Mutations in an antibody Fv designed against Sphingomonas ubiquinol-cytochrome C reductase

The target was ubiquinol-cytochrome C reductase from Sphingomonas.

Target sequence: MRWLVKTEPDSYSFTDLVAEGRTEWTGIRNHTAANHLRAMAVGDDVLIYHSGKEKAAVGTATVARAAQPDGDEGWVSTSLAADVPLARPVTLALMKADPALADMAMIRQSRLSVSPITDTEWSVILRLAKG

Starting Fv, with the heavy chain (HC) and light chain (LC) each numbered sequentially: VH: EVQLVESGGGLVQPGGSLRLSCAASGFTEIVVAAHWVRQAPGKGLEWVASIKLSNGKTYYADSVKGRFTISADTSKNTAYLQMNSLRAEDTAVYYCARLAIDFSPNSIRAYWGQGTLVTVSS VL: DIQMTQSPSSLSASVGDRVTITCRASQSDYYSVAWYQQKPGKAPKLLIYSNSYLQSGVPSRFSGSRSGTDFTLTISSLQPEDFATYYCQQNDKGTRTFGQGTKVEIK

Here is the predicted structure of the unmutated complex.
């Protein structure tokens, strides 16, 4: 399975993930995003997307541990391990311009911080990262 | 060319203190962390401490918590290790290292100095 | 704390041999493992990061892989310059753990 996670880089960036190696992906308080976290399996591929001003995918990670409780009320977190930087950022503008990405969950649900990526979408994004 | 130069090693009595420095130059990559790793004579590598350069967060091995302090001065591109309450088992070569991200070609890189010897002996 | 148990502690091999070194994580989680080579009197040199990514300038006879909790460094055809000590290293939540090392010696 493949996933996209959004993060504000001023709060937690891909470079922070590389510096720490592996982190708990906590604080997700949207039911749809939490259901996506529950569906993650160890070894799944993750695209790290910087929100805010950058609006770009910048690196990859791997799901390191499946969902466990994050505080009370049934919320969950997974653990993510840093993988590699992308050769170049894949901006939201590049994603929106590619017809193969038109139905991408992150584009359709712009407020959703955890979303699935299809195999085809993943391959297209990696091709765009090569330039 | 990236260069890392450690200094401040030497002979010190148990209970004493030393401050190690690691001056860095020549990076074109994004440096994300600085590390200290030690190696006792004839032994393996032991991580000691790390600092995340984005916000100064620090991490320590259990064996040095409360006695050692890592810091960085980004304006001087230098990392430090303050070592207090030194013990005989702290005797080692101390390496500094930097973790960096390169985007052309894309990679995660590690750079190491050549080490500075710390000997704790009466 | 995560422990990385490296095996074997030493091995003897001939030039041309296939060499396999394993690190086992104490927990079933996925970890991002790096592999380092160290020669006597020298600083460690990064060979592989993120389990399988070969560092620039490292020969293609080196490879890394993961199967469950086992992380493996393979040298497909050992060369004279490969006689060294090898360390695995994992990085978790800002802390790091090295394996105890594997000395690869000439037979």

All structures and effects on binding were computed predictions, and none was measured.

Modeling suggested that, with HC S54K and HC N106F, the starting Fv lost much of its affinity. HC Ser54 had hydrogen-bonded to target Asp16, while HC Asn106 had bonded to the backbone of target Pro85 and lain against that stretch. Phenylalanine cannot make that side-chain bond, but the design had no reliable binding pose in which to check the cause.

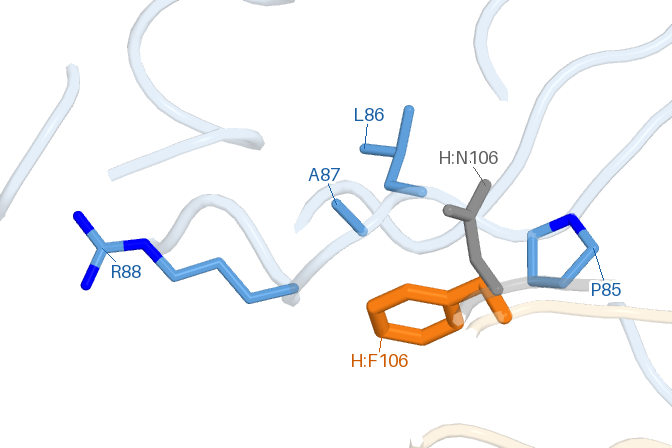
HC N106F near target Pro85 to Arg88, with the old side chain gray, the new one orange and target residues blue. Each close-up shows one of several predicted models, with close polar atoms joined by dashes; the text follows the consensus of the predictions, so the two can differ.

The interaction between the target and the HC S54P, LC Y30I design was predicted to suffer badly. Proline removed the hydroxyl that had bonded to target Asp16, and isoleucine replaced a ring resting on target Thr62, Ala64 and Ala81. Either loss may have mattered, and the complex could not be modeled with confidence.

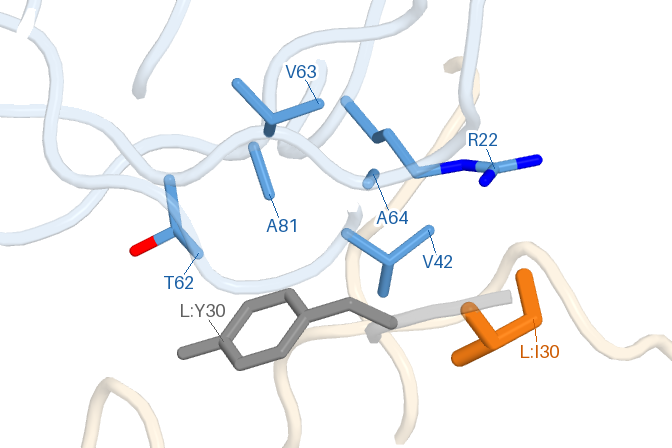
LC Y30I, overlaid on the earlier pose, near target Thr62, Ala64 and Ala81.

Predicted affinity for LC S50N with LC N91K was essentially unaltered. LC Asn50 kept serine's hydrogen bond to the backbone of target Asp83 and added one to target Ala82. LC Lys91 leaned on target Gly21, which asparagine had only grazed, while HC Asn106 lost contact with target Leu86. Neither mutation was kept.

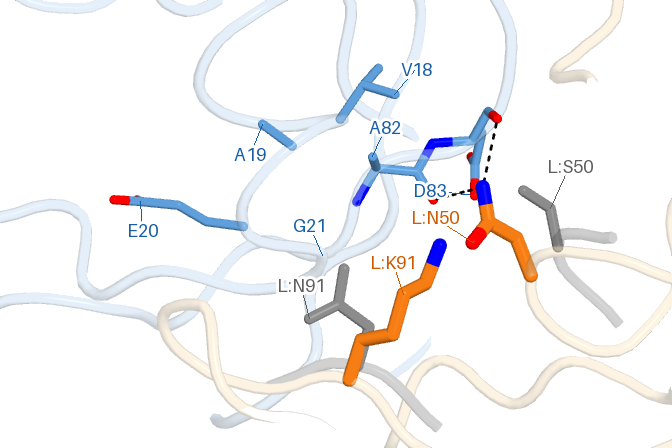
LC N91K and S50N near target Gly21, Ala82 and Asp83.

For the HC I101R, LC Y53D design, computed affinity declined sharply, and no dependable pose emerged. HC Ile101 had covered target Phe14, Thr15, Val18 and Pro85, a largely nonpolar patch probably ill suited to arginine. LC Tyr53 had rested on target Val84, and aspartate there may also have repelled target Asp83.

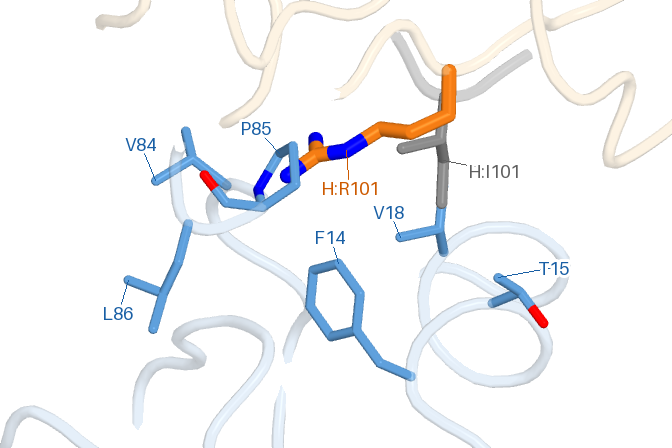
HC I101R, overlaid on the earlier pose, near target Phe14, Thr15, Val18 and Pro85.

With HC F103P and LC S50G, the target was expected to be held more weakly. HC Phe103 had touched target Pro85, and LC Ser50 had bonded to the backbone of target Asp83. Neither replacement made a lasting contact, which plausibly explained the decline. HC Asn106 also shifted its hydrogen bond from target Pro85 to Leu86.

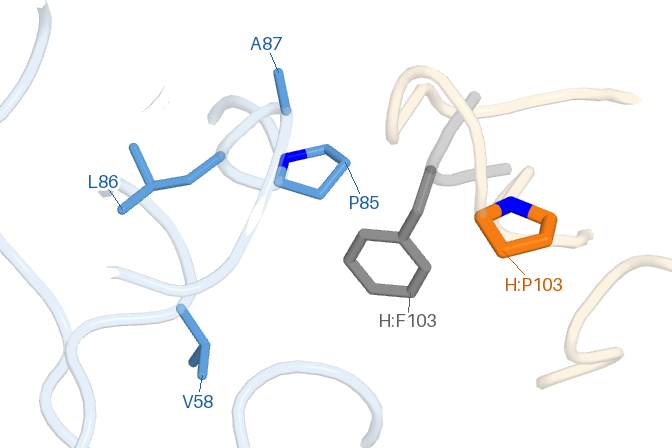
HC F103P near target Val58 and Pro85.

Modeling suggested that, with LC D92N and LC K93G, the binder retained its affinity. Two salt bridges disappeared, from LC Asp92 to target Arg22 and from LC Lys93 to target Glu24, but glycine preserved the backbone hydrogen bonds to target Glu20 and Arg22. Removing lysine's charge from beside that arginine may have offset the losses. The starting Fv remained the best design so far.

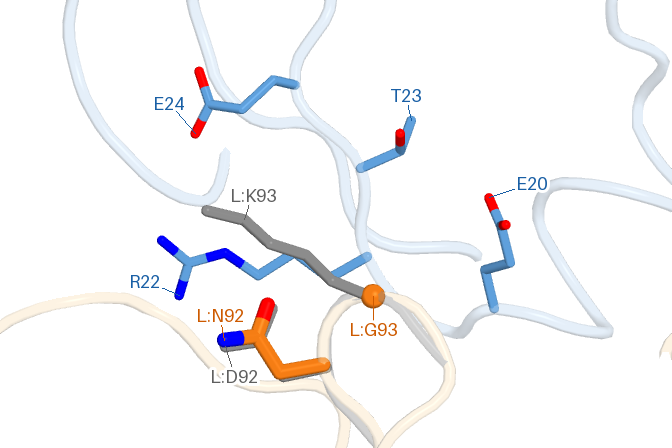
LC K93G and D92N near target Glu20, Arg22 and Glu24.

The modeled interaction of the HC V32L, HC I108M design with the target suffered greatly. HC Val32 had sat against target Thr15 and Ala19, and HC Ile108 against target Val18, all on one helix. The longer replacements may have fitted poorly despite being hydrophobic, though no trustworthy pose was available to show this.

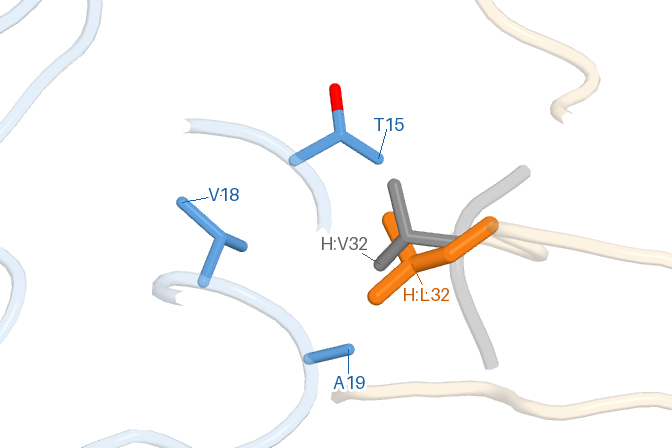
HC V32L near target Thr15, Val18 and Ala19.

Predicted affinity for LC D92Y with LC K93R was compromised. The new side chains lay against target Arg22 and Glu24, respectively, without the former salt bridges, while the backbone bonds persisted. Since those bridges had been dispensable in the LC D92N, K93G design, the added bulk or the retained positive charge may have contributed.

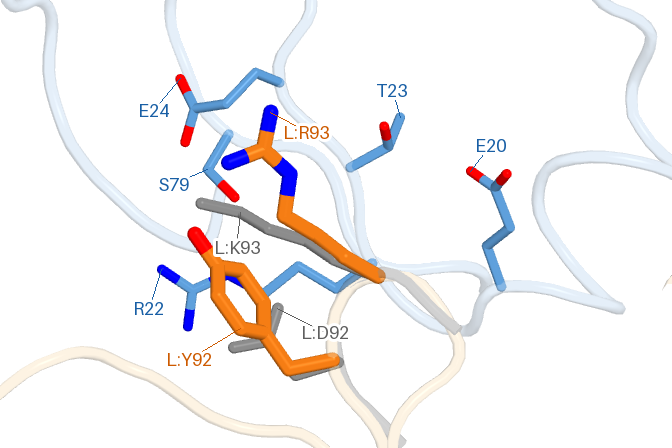
LC K93R and D92Y near target Glu20, Arg22 and Glu24.

For the HC S107I, LC Y53H design, computed affinity held steady. HC residue 107 only brushed target Pro85 before and after. LC His53 kept tyrosine's contact with target Val84 and added a hydrogen bond to target Asp83, without evident benefit. The pair was not carried forward.

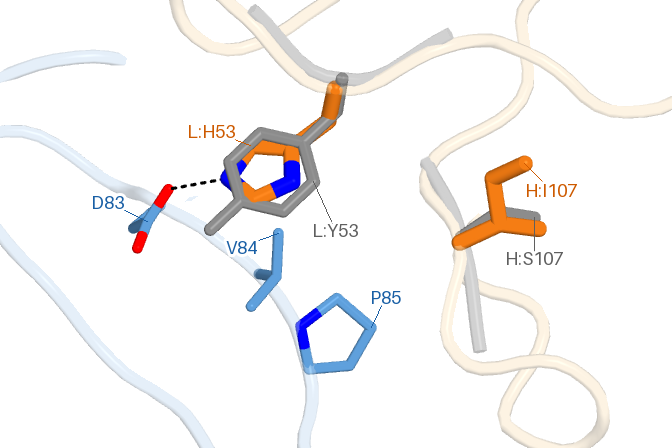
LC Y53H and HC S107I near target Asp83, Val84 and Pro85.

With LC D29R and LC S50R, the target was expected to be held less tightly. LC Arg50 gained a salt bridge to target Asp83 and a hydrogen bond to target Thr62. However, LC Arg29 put a positive charge beside target Arg22, where aspartate had formed a salt bridge, and LC Tyr30 lost its backbone bond to target Ala64. These costs apparently outweighed the gains.

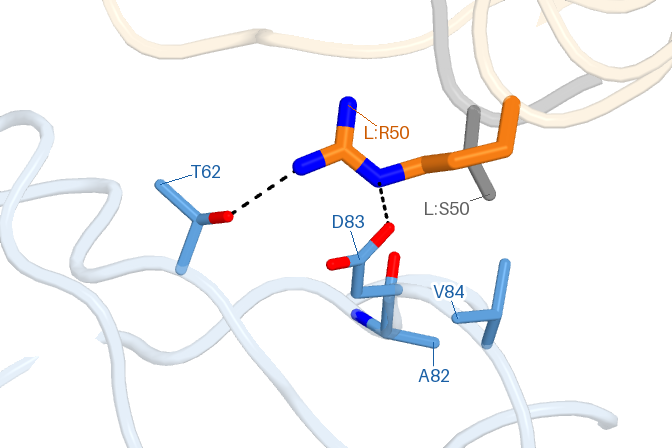
LC S50R near target Thr62, Ala82 and Asp83.

Modeling suggested that, with HC I101V and HC N106G, the binder gained affinity. The shorter HC Val101 released target Phe14 but stayed on target Thr15, Val18 and Pro85. HC Gly106 traded asparagine's contacts for a backbone hydrogen bond with target Ala87. HC Phe103 newly reached target Phe14, Thr15 and Val58, suggesting that the smaller neighbors let its ring settle in. This became the best design so far, and both mutations were carried forward.

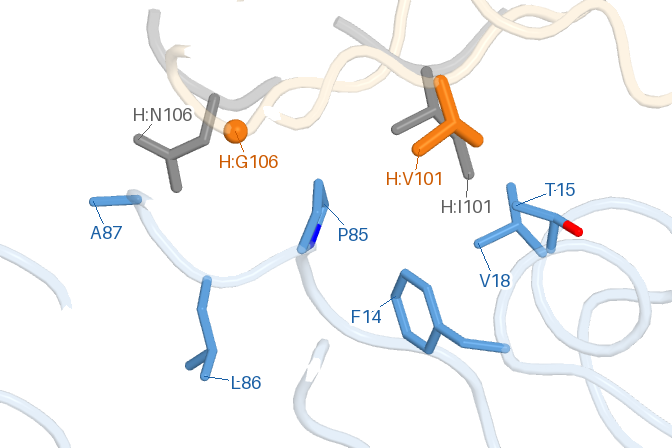
HC I101V and N106G near target Phe14, Val18, Pro85 and Ala87.

When HC V32E and HC S104P were added to that design, the interaction was predicted to suffer severely. HC Glu32 kept valine's contact with target Ala19 but not Thr15, and HC Leu99 and Val101 also lost helix contacts. HC residue 104 merely skimmed target Ala87 in both forms. A charge against the helix was the likelier culprit, although proline could have distorted its loop.

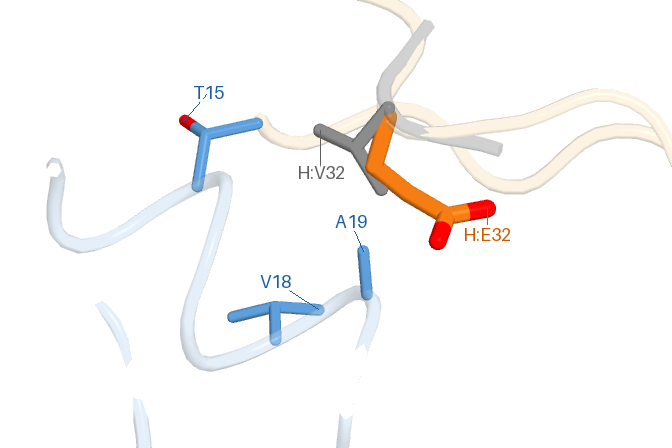
HC V32E near target Thr15, Val18 and Ala19.

Predicted affinity for HC V32M with LC K93N was reduced. Methionine added target Val18 to valine's contacts. LC Asn93 kept the backbone bonds but lost the salt bridge to target Glu24, and LC Ser50 lost a bond to target Ala82. The contacts did not single out a cause.

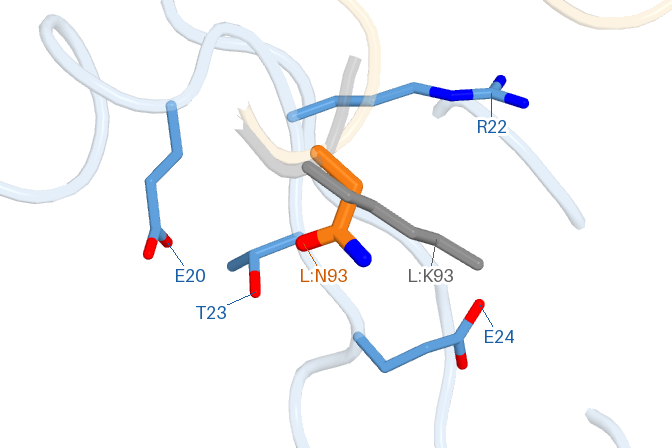
LC K93N near target Glu20, Arg22 and Glu24.

For the HC L99N, LC R96P design, computed affinity stayed about level. HC Leu99's contact with target Val18 and LC Arg96's bond to the backbone of target Ala19 both vanished. New hydrogen bonds, from LC Tyr30 to target Arg22 and from LC Tyr53 to target Asp83, may have compensated. Neither mutation was kept.

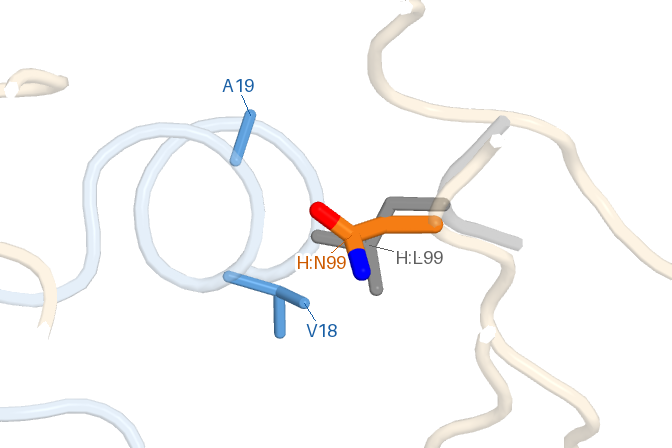
HC L99N near target Val18 and Ala19.

With HC V32I and HC K52T, the target was expected to be held about equally tightly. Isoleucine, beta-branched like valine, kept target Thr15 and Ala19 and also reached target Val18. That may have balanced the loss of HC Lys52's salt bridges to target Asp16 and Glu20. The best design so far was unchanged.

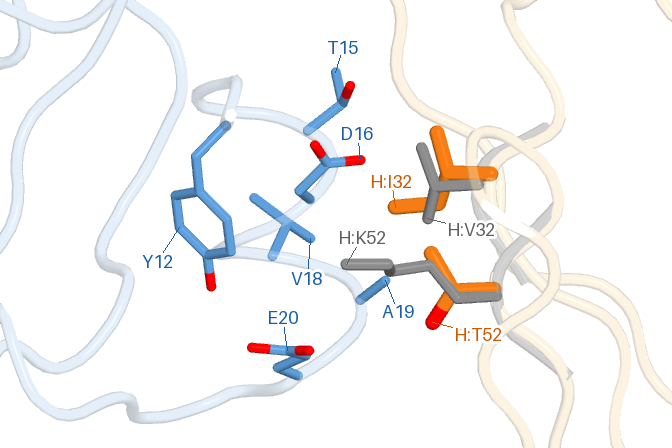
HC V32I and K52T near target Thr15, Asp16, Val18, Ala19 and Glu20.

Modeling suggested that, with LC D29I and LC Y53R, the binder gained affinity. LC Ile29 exchanged aspartate's salt bridge with target Arg22 for close contact with that residue and target Ala64. LC Arg53 stayed on target Val84, as tyrosine had, and added a salt bridge to target Asp83. Its long chain and charged tip seemed suited to these adjacent nonpolar and acidic residues, though neither mutation was tested alone. Both were kept.

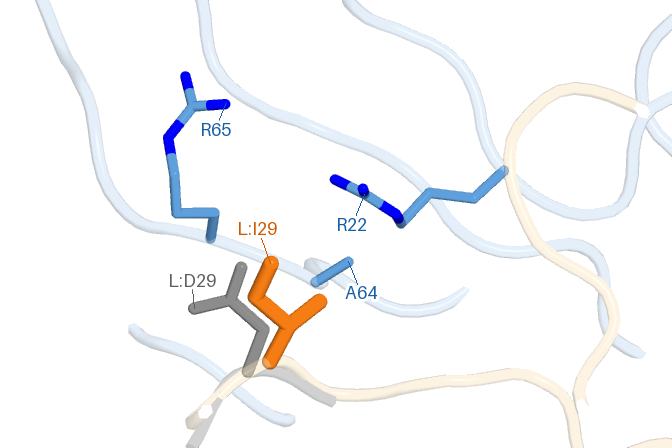
LC D29I near target Arg22, Ala64 and Arg65.

The interaction between the target and the HC V101R, HC I108S design was predicted to suffer heavily, with no convincing pose. Both original side chains had rested on target Val18, and HC Val101 also on target Thr15 and Pro85. Charged and polar replacements probably disrupted this hydrophobic cluster.

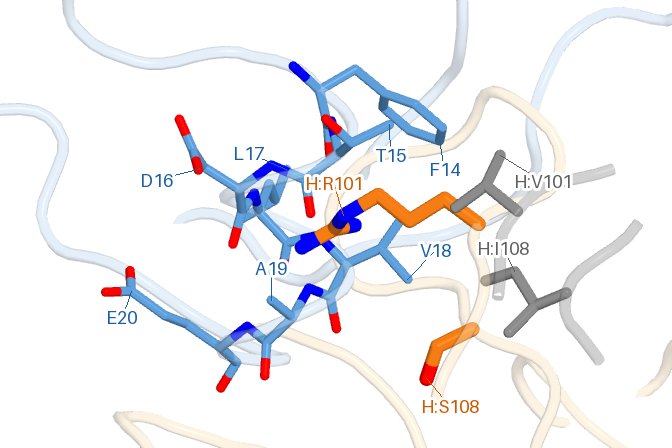
HC V101R and I108S, overlaid on the earlier pose, near target Phe14 to Glu20.

The best design overall carried HC I101V, HC N106G, LC D29I and LC Y53R. Its interface was confidently modeled, and its predicted binding was far better than that of the starting Fv.

Final sequence: VH: EVQLVESGGGLVQPGGSLRLSCAASGFTEIVVAAHWVRQAPGKGLEWVASIKLSNGKTYYADSVKGRFTISADTSKNTAYLQMNSLRAEDTAVYYCARLAVDFSPGSIRAYWGQGTLVTVSS VL: DIQMTQSPSSLSASVGDRVTITCRASQSIYYSVAWYQQKPGKAPKLLIYSNSRLQSGVPSRFSGSRSGTDFTLTISSLQPEDFATYYCQQNDKGTRTFGQGTKVEIK

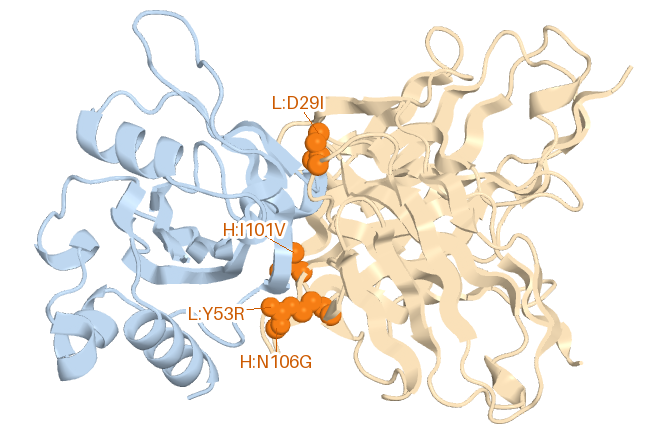
The final complex, with the target pale blue, the binder pale orange and the mutated side chains as orange spheres.

The predictions favored compact, branched hydrophobic residues against target Thr15, Val18, Ala19 and Pro85: valine or isoleucine at HC 32, valine at HC 101 and isoleucine at HC 108. Alongside them, they favored glycine at HC 106 and the ring of HC Phe103 against target Phe14 and Val58. On the light chain, they favored nonpolar Ile29 near target Arg22 and Ala64, together with Arg53 beside target Asp83 and Val84. Backbone bonds from LC 93 to target Glu20 and Arg22 survived every replacement tried, whereas the salt bridges of HC Lys52, LC Asp92 and LC Lys93 were dispensable in some combinations.

The predictions disfavored designs with arginine at HC 101, with glutamate, leucine or methionine at HC 32, or with arginine at LC 29 or 93 near target Arg22. They also disfavored both designs that removed HC Ser54 and its bond to target Asp16. Because all mutations came in pairs, these preferences for individual positions remained inferences.